# Designing a small binder for a MarR family regulator

An arginine on one of the target's helices lies in the middle of this binding site, offering both a positive charge and a long flank for packing. The target is a MarR family winged helix-turn-helix transcriptional regulator from Streptomyces, possibly one domain of it, and the binder is a helical protein of 94 residues.

Target sequence: MEPGGLAAEWRPRFLRISQAMRRDTQGLAVTITQGAVLSLLRGGPRSVGELARAEGIRPPSMTQIINRMVELGWVARSGPAVRGSHVEITELGNKVWADVTRERVALLAERMDALSDGDRRTLRAALPVLDKLFGPPIS

Starting binder sequence: PEDDDSSLDLLYYQELLYIIEQIFADLVEAAESGKDSPVLDSKLDDLRFFFYQFEFNFPDEFGKNPLADFLYDFFDNDDDDLAEFVRSYRRRHQ

Here is the predicted structure of the unmutated complex.
């Protein structure tokens, strides 16, 4: 199987997956990027620069996202203000992460309810391959 | 044709730009209708995600696409006045 041919088939499907996931979660209190930031911070404090690189987002945009999350009480800045503070998850942020994670899993499970048992087994078998392509999941 | 990859890139460009345009239109409508902050936060997050995909894949389109140039300036600025930013765009492109 030609890698270039498979990549060409993947590209539009990735776009549709991205659209679908974002539409499904549009009613949740936590944005997809905010959720990803919370997940990263469960592994310990990180700088805005580290978060920006991990999410593929320019530092000014990540600063705006973090400032919003501080306003919401989900994260806090810690460490010296000089040379950039670290961001860490709060107790409320952990609760928010757990709630939104449960809700997102439930929404995806709802989509999977329409699949046959065979289709679900195919998707499960694909997970190690996705890990090879993109790395293992953060959580 | 030999250049099928170029045709696929054009299709991807068109789909991605369409998505960005739809989200931006939704943002304009939401801002004008006074919709609440979680809806606006979500729409803005989606716009940022798809715009960054556009920026990564089609960096040579800047200077050629007014919406892309406008969004580049918006996301390069940490000013949070979304409503005023949207009104500014409408004034320029009505």
């Amino acid at each position: 199987m030609e890698p270039g041919g498979l990549a060409a088939e993947w590209r539009p499907r990735f776009l549709r997956i991205s659209q679908a996931m974002r539409r499904d979660t549009q009613g949740l209190a936590v944005t997809i990027t905010q959720g990803a930031v919370l997940s990263l911070l469960r592994g310990g404090p990180r700088s805005v620069g580290e978060l920006a690189r991990a999410e593929g987002i320019r530092p000014p945009s990540m600063t705006q996202i973090i400032n919003r999350m501080v306003e919401l009480g989900w994260v806090a800045r810690s460490g010296p203000a000089v040379r950039g503070s670290h961001v860490e998850i709060t107790e409320l942020g952990n609760k928010v992460w757990a709630d939104v994670t449960r809700e997102r899993v439930a929404l995806l499970a709802e989509r999977m309810d329409a699949l046959s048992d065979g289709d679900r087994r195919t998707l499960r078998a694909a997970l190690p391959v996705l890990d090879k392509l993109f790395g293992p999941p953060i959580s | 044709p030999e250049d099928d990859d170029s045709s696929l890139d054009l299709l991807y460009y068109q789909e991605l730009l369409y998505i960005i345009e739809q989200i931006f239109a939704d943002l304009v409508e939401a801002a004008e209708s006074g919709k609440d902050s979680p809806v606006l936060d979500s729409k803005l997050d989606d716009l940022r995600f798809f715009f960054y995909q556009f920026e990564f894949n089609f960096p040579d389109e800047f200077g050629k696409n007014p919406l892309a140039d406008f969004l580049y300036d918006f996301f390069d600025n940490d000013d949070d006045d979304l409503a005023e930013f949207v009104r500014s765009y409408r004034r320029r492109h009505q």

Nothing here is measured in a lab: all structures and outcomes are computed predictions.

That arginine is the target's Arg22, which faces the binder's second helix. Each design is compared with the parent sequence, meaning the best binder so far. Substitutions are always in the binder.

## The target's helical face and Ser61

How would you describe the predicted impact of tyrosine 12 to glutamate with phenylalanine 75 to tyrosine? In the first helix, Tyr12 packs against the target's Arg11 and Leu15. In the third, the backbone of Phe75 hydrogen-bonds to the target's Ser61.

Result: Negative, most likely. Glu12 forms a salt bridge with Arg11, but the binder's Asp9 loses its own, and Tyr75 only grazes the target's Arg58 and Ser61. The binder's Phe50 also leaves the target's Ser18. Trading ring packing for a replacement salt bridge may be costly, though either substitution could be responsible.

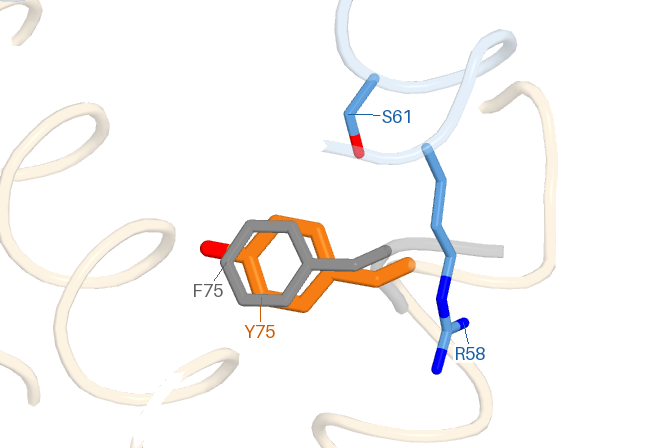
Phenylalanine 75 to tyrosine near Arg58 and Ser61, with the old side chain gray, the new one orange and target residues blue. These views use one predicted model apiece and draw its polar contacts as dashes; the discussion ignores those that don't recur across predictions.

Does predicted binding survive aspartate 45 to threonine intact? Asp45, in the second helix, forms a salt bridge with the target's Arg22, packs against Thr31 and Thr33, and hydrogen-bonds to the side chain and backbone of Thr33.

Result: No, it weakens sharply, and the binder cannot be placed with confidence. Threonine's hydroxyl is probably no match for a carboxylate that pairs with an arginine while accepting hydrogen bonds.

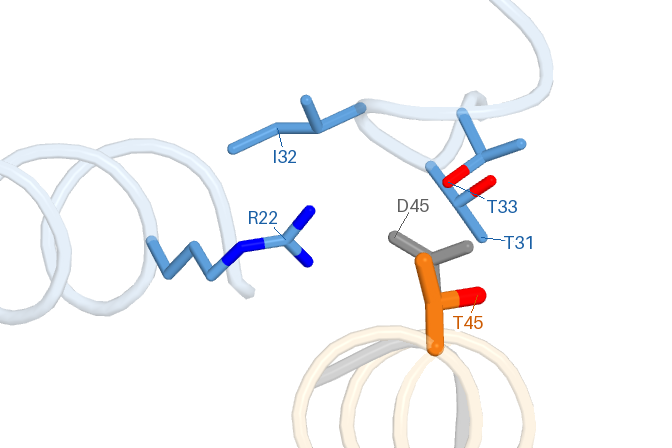
Aspartate 45 to threonine, laid onto the parent's pose, with the target's Arg22, Thr31 and Thr33.

Should you expect aspartate 45 to serine with phenylalanine 49 to tyrosine to boost binding? Asp45 links the target's Arg22 and Thr33, while Phe49, one turn along, rests on its Ser18 and Arg22.

Result: No, expect a steep decline. No reliable pose emerges. Losing the carboxylate again could be enough to explain this, so the effect of tyrosine's added hydroxyl remains unknown.

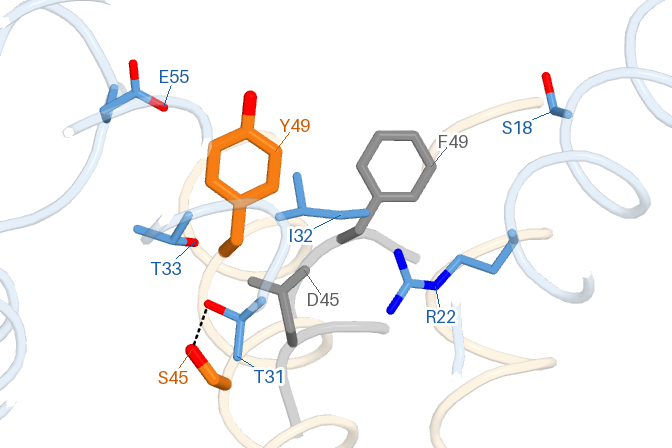
Aspartate 45 to serine and phenylalanine 49 to tyrosine, with the target's Ser18, Arg22 and Thr33.

Is this binder improved by leucine 16 to asparagine with phenylalanine 50 to tryptophan? Leu16, in the first helix, touches the target's Leu15. Phe50, in the second, lies across its Leu15, Ser18, Gln19 and Arg22.

Result: It appears not; predicted binding worsens, and the pose becomes uncertain. Asparagine may be too polar for this patch, or tryptophan too bulky, and the pair cannot tell us which.

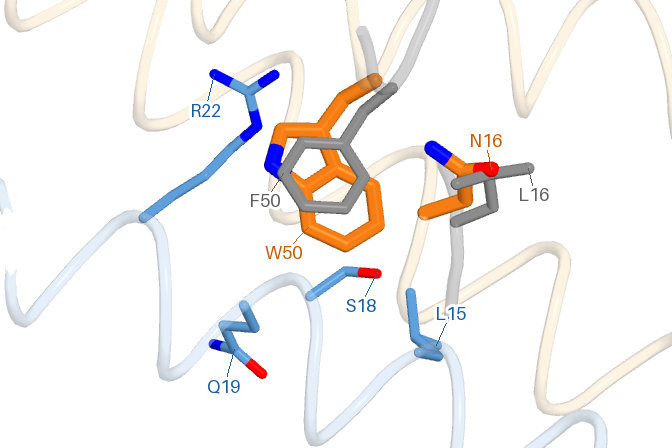
Phenylalanine 50 to tryptophan and leucine 16 to asparagine, with the target's Leu15, Ser18, Gln19 and Arg22.

## The target's Gln64, Arg22 and Arg11

Would you estimate that aspartate 80 to alanine improves, impairs or maintains binding? Asp80 sits in a loop after the third helix and only brushes the target's Gln64.

Result: It likely improves predicted binding, and Ala80 enters the parent sequence. Alanine makes just as little contact, but its neighbors gain. The backbone of Phe74 hydrogen-bonds to Gln64, Phe75 adds a backbone-to-backbone bond with the target's Ser61, and Asp78 packs against the target's Thr63. Removing a charge from this acidic loop may let it settle closer.

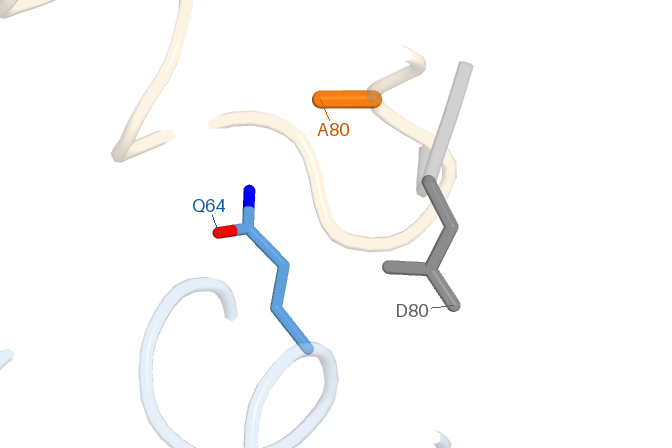
Aspartate 80 to alanine near the target's Gln64, with the old binder laid onto the new pose.

What impact would you predict for aspartate 46 to serine? Asp46, in the second helix, packs against the target's Arg22 and forms a salt bridge with it.

Result: Positive, most likely, so Ser46 is kept. Serine still rests against Arg22, and the binder's Ser42 gains a hydrogen bond to the backbone of the target's Gln26. With Asp45 already pairing with the arginine, another carboxylate may add more crowding and repulsion than attraction.

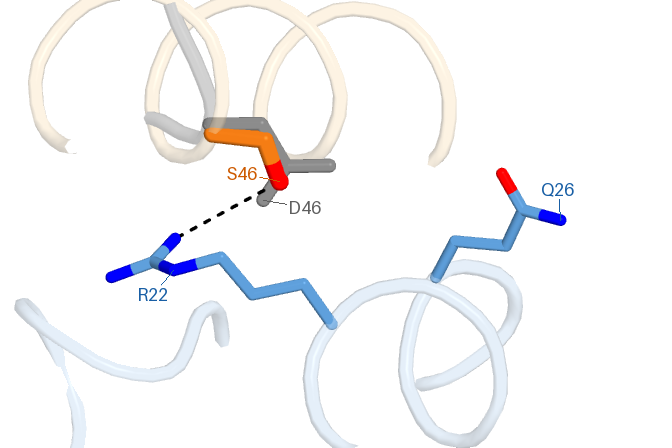
Aspartate 46 to serine, with the target's Arg22 and Gln26.

Is binding expected to survive tyrosine 12 to serine intact? The Tyr12 ring covers the target's Arg11 and Leu15.

Result: No, it is predicted to weaken. Ser12 hydrogen-bonds to Arg11 but misses Leu15. Elsewhere, the binder's Ile19 loses the target's Leu15, Phe50 loses Ser18, and Ser42 loses its bond to Gln26. As with glutamate, a polar contact seems a poor replacement for a broad ring, and here the substitution acts alone.

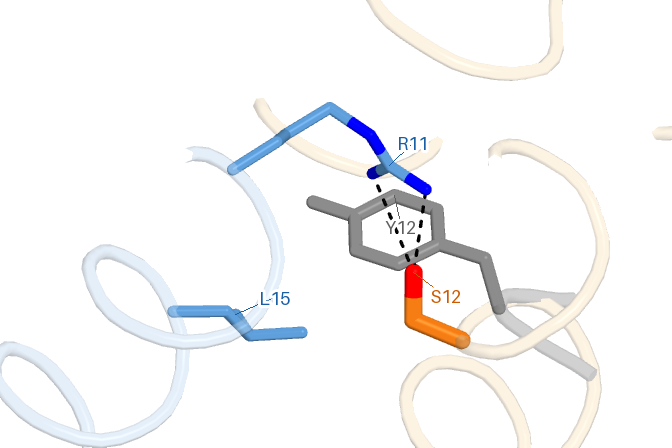
Tyrosine 12 to serine, with the target's Arg11 and Leu15.

Should you expect a boost from aspartate 45 to leucine? Asp45 retains its contacts with the target's Arg22, Thr31 and Thr33, and its backbone now also hydrogen-bonds to Arg22.

Result: No, expect a large drop in binding, with no dependable pose. Leucine resembles aspartate in shape but has neither charge nor hydrogen-bonding groups on its side chain. Together with threonine and serine, it suggests that the carboxylate is what matters.

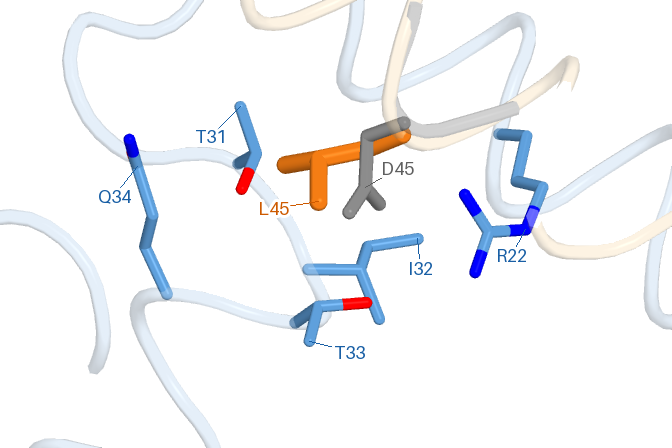
Aspartate 45 to leucine, laid onto the parent's pose, with the target's Arg22, Thr31 and Thr33.

## The target's stretch from Ala8 to Thr33

Is the binder improved by glutamate 15 to serine? In the parent, this first-helix glutamate packs against the target's Leu15 and forms a salt bridge with Arg16.

Result: It appears not; predicted binding hardly changes, and Glu15 stays. Serine loses the bridge and just skims Leu15. The charge pair may be worth little because water competes for both partners.

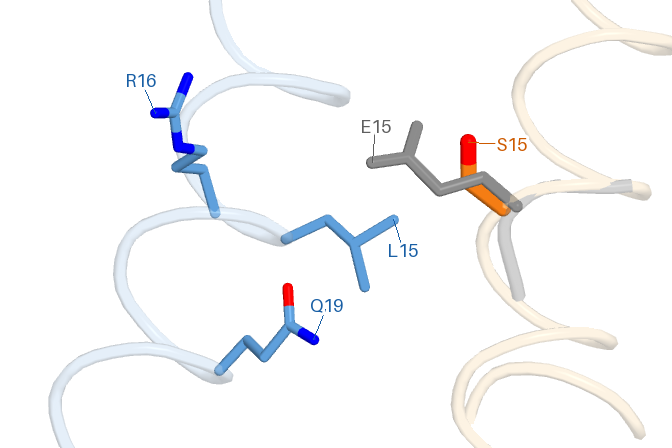
Glutamate 15 to serine, with the target's Leu15, Arg16 and Gln19.

Do you estimate that leucine 8 to methionine improves, impairs or maintains binding? Leu8, early in the first helix, makes glancing contact with the target's Ala8.

Result: It likely maintains predicted binding, and the parent is unchanged. Methionine lightly touches the target's Ala8 and Arg11, apparently too far out on the rim to matter.

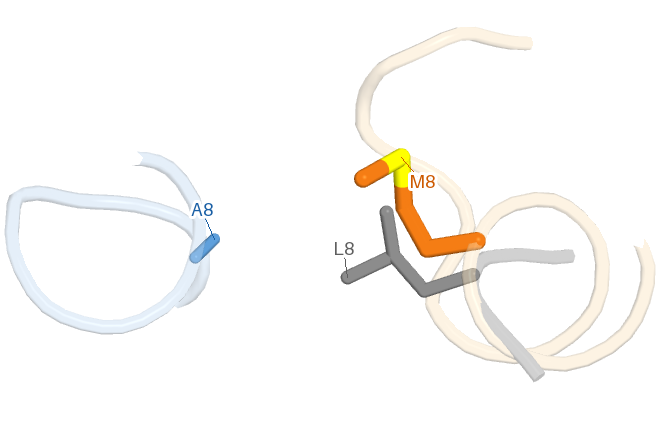
Leucine 8 to methionine near the target's Ala8.

How would you describe the predicted impact of proline 1 to glycine with serine 42 to asparagine? Pro1 has no lasting contact with the target. Ser42, in the second helix, packs against the target's Gln26 and hydrogen-bonds to its backbone.

Result: Positive, most likely, and both are carried forward. Gly1 also stays clear of the target. Asn42 hydrogen-bonds to the backbones of Gln26 and Leu28 and packs against Gln26 and Thr31. Its longer amide plausibly suits the target's loop, although neither substitution is tested alone.

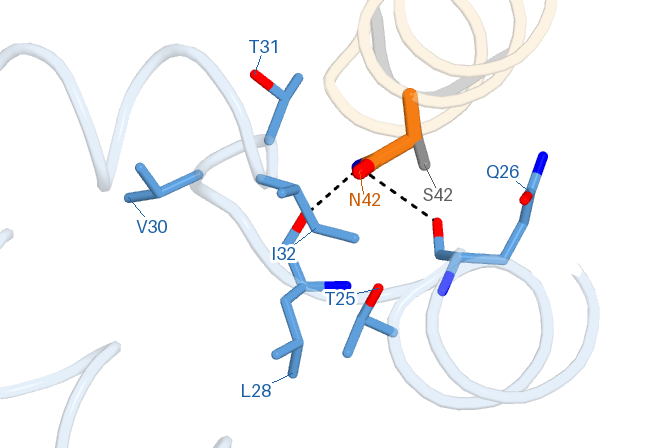
Serine 42 to asparagine, with the target's Gln26, Leu28 and Thr31.

Does predicted binding survive proline 38 to isoleucine with phenylalanine 49 to glutamate? Pro38, near the start of the second helix, touches the target's Ala29. Phe49 now packs against its Phe14, Ser18 and Arg22.

Result: No, it weakens greatly, leaving no trustworthy pose. Glutamate puts a charge where a ring meets nonpolar surface, which may be the problem, but replacing the proline could also contribute.

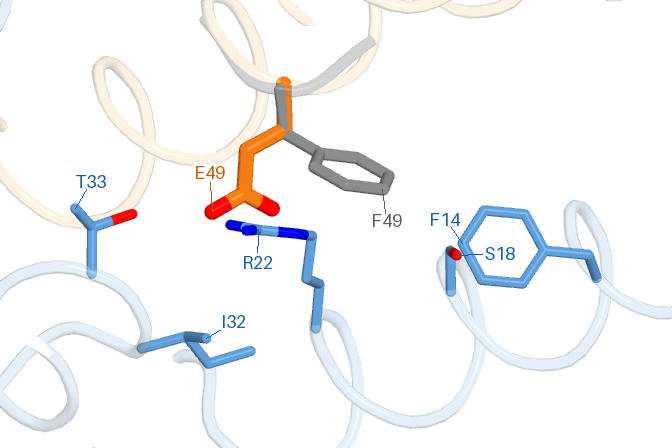
Phenylalanine 49 to glutamate, laid onto the parent's pose, with the target's Phe14, Ser18 and Arg22.

## The target's Pro60 to Arg68, and the Phe14 patch

Should you expect aspartate 78 to alanine to boost binding? Asp78, in the binder's acidic loop, rests on the target's Pro60 and Thr63.

Result: No, expect essentially no change, and the parent stands. Alanine packs against the same residues, suggesting that this contact does not need the carboxylate.

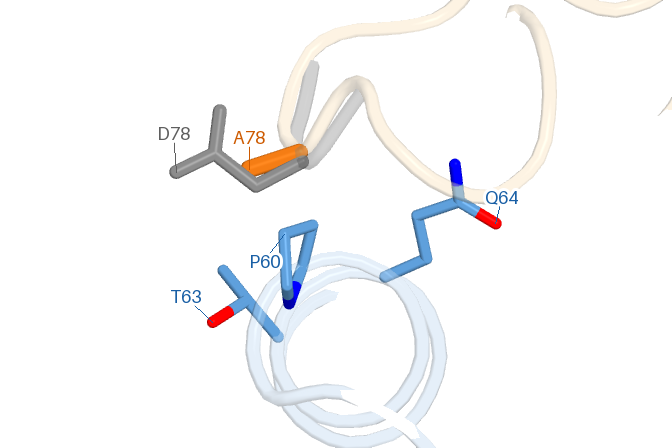
Aspartate 78 to alanine, with the target's Pro60, Thr63 and Gln64.

Is the binder improved by asparagine 77 to aspartate together with aspartate 78 to alanine? The backbone of Asn77 hydrogen-bonds to the target's Gln64, while Asp78 lies against its Pro60 and Thr63.

Result: It appears so; predicted binding improves, and both join the parent sequence. Since Ala78 alone is neutral, the gain points to Asp77, by itself or in combination. Both positions keep their contacts, which leaves the improvement unexplained.

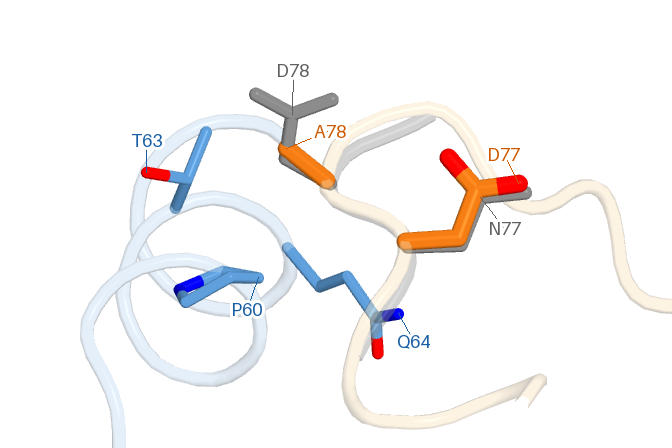
Asparagine 77 to aspartate and aspartate 78 to alanine, with the target's Pro60, Thr63 and Gln64.

By your estimate, does serine 37 to aspartate improve, impair or maintain binding? Ser37, at the start of the second helix, hydrogen-bonds to the target's Arg68.

Result: It likely maintains predicted binding, so Ser37 remains. Aspartate packs against Arg68 and forms a salt bridge, perhaps a redundant one, since the binder's Asp41 already pairs with that arginine.

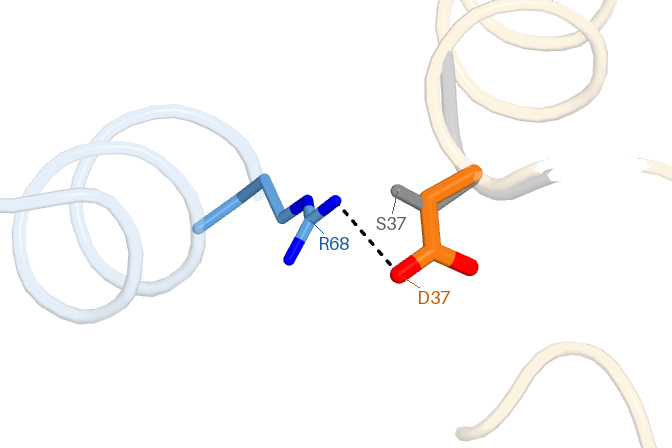
Serine 37 to aspartate, with the target's Arg68.

What impact would you predict for phenylalanine 49 to leucine? The Phe49 ring sits against the target's Phe14, Ser18 and Arg22.

Result: Strongly negative, most likely. Leucine makes no consistent contact. The binder's Tyr52 loses hydrogen bonds to the target's Arg58 and Ser61, and its Glu15 loses the bridge to Arg16. New hydrogen bonds, from Asp45 to the target's Ile32 backbone and from Arg48 to its Ser61 and Gln64, do not compensate. Hydrophobicity alone seems insufficient without the ring's reach and flat shape.

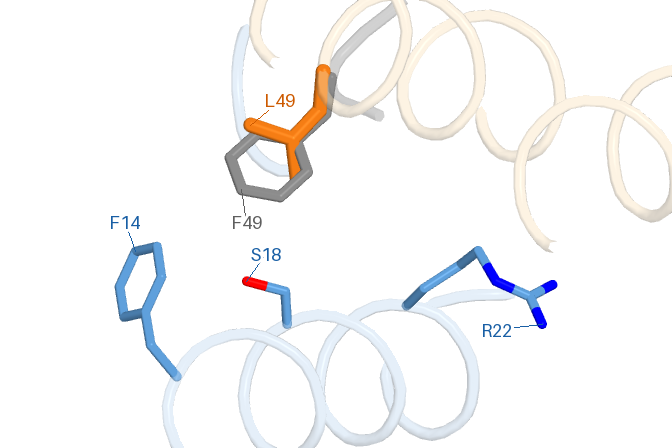
Phenylalanine 49 to leucine, with the target's Phe14, Ser18 and Arg22.

Does predicted binding survive proline 38 to alanine with arginine 48 to glutamate? Pro38 now only grazes the target's Leu28, and Arg48, in the second helix, packs against its Ile65.

Result: No, it weakens, and the parent is retained. Ala38 brushes the target's Leu28 and Ala29, while Glu48 gives up Ile65 and hydrogen-bonds to Ser61. The binder's Ser46 gains packing against Arg22, but Asp45 loses its packing against Thr33. The lost packing may be the cause, though the substitutions cannot be separated.

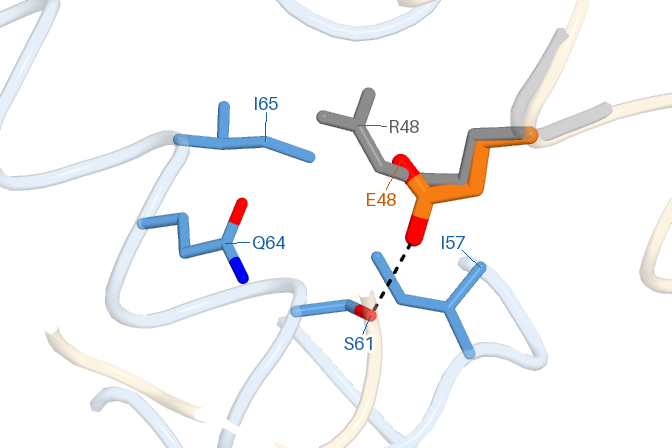
Arginine 48 to glutamate, with the target's Ile57, Ser61, Gln64 and Ile65.

## The whole interface

The best design carries Gly1, Asn42, Ser46, Asp77, Ala78 and Ala80. It is predicted to bind far better than the starting binder, with a confidently modelled interface.

Final binder sequence: GEDDDSSLDLLYYQELLYIIEQIFADLVEAAESGKDSPVLDNKLDSLRFFFYQFEFNFPDEFGKNPLADFLYDFFDDADADLAEFVRSYRRRHQ

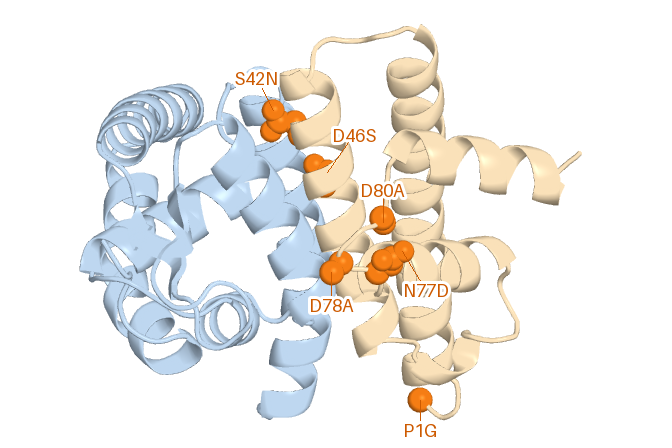
The final complex, with the target pale blue, the binder pale orange and side chains that differ from the start as orange spheres.

The predictions favor a binder built around aspartate at 45, joining the target's Arg22 and Thr33, and phenylalanine at 49, against its Phe14, Ser18 and Arg22. They also favor tyrosine at 12, over the target's Arg11 and Leu15. The binder's Leu16, Pro38, Arg48, Phe50 and Phe75 are sensible to retain, though each is changed only in a pair.

Around that core, the predictions prefer neutral polar side chains: serine at 46, which hydrogen-bonds to Arg22 in the final model, and probably asparagine at 42, reaching the target's loop backbone. Near the target's Gln64, they favor alanine at 80 and the combination of Asp77 and Ala78. Positions 8, 15 and 37 tolerate the changes tried.

The changes to avoid are removing the carboxylate at 45 and replacing the rings at 12 and 49 with smaller or charged side chains. Although this site is rich in arginine, the predictions give little reason to add acids simply to make more salt bridges.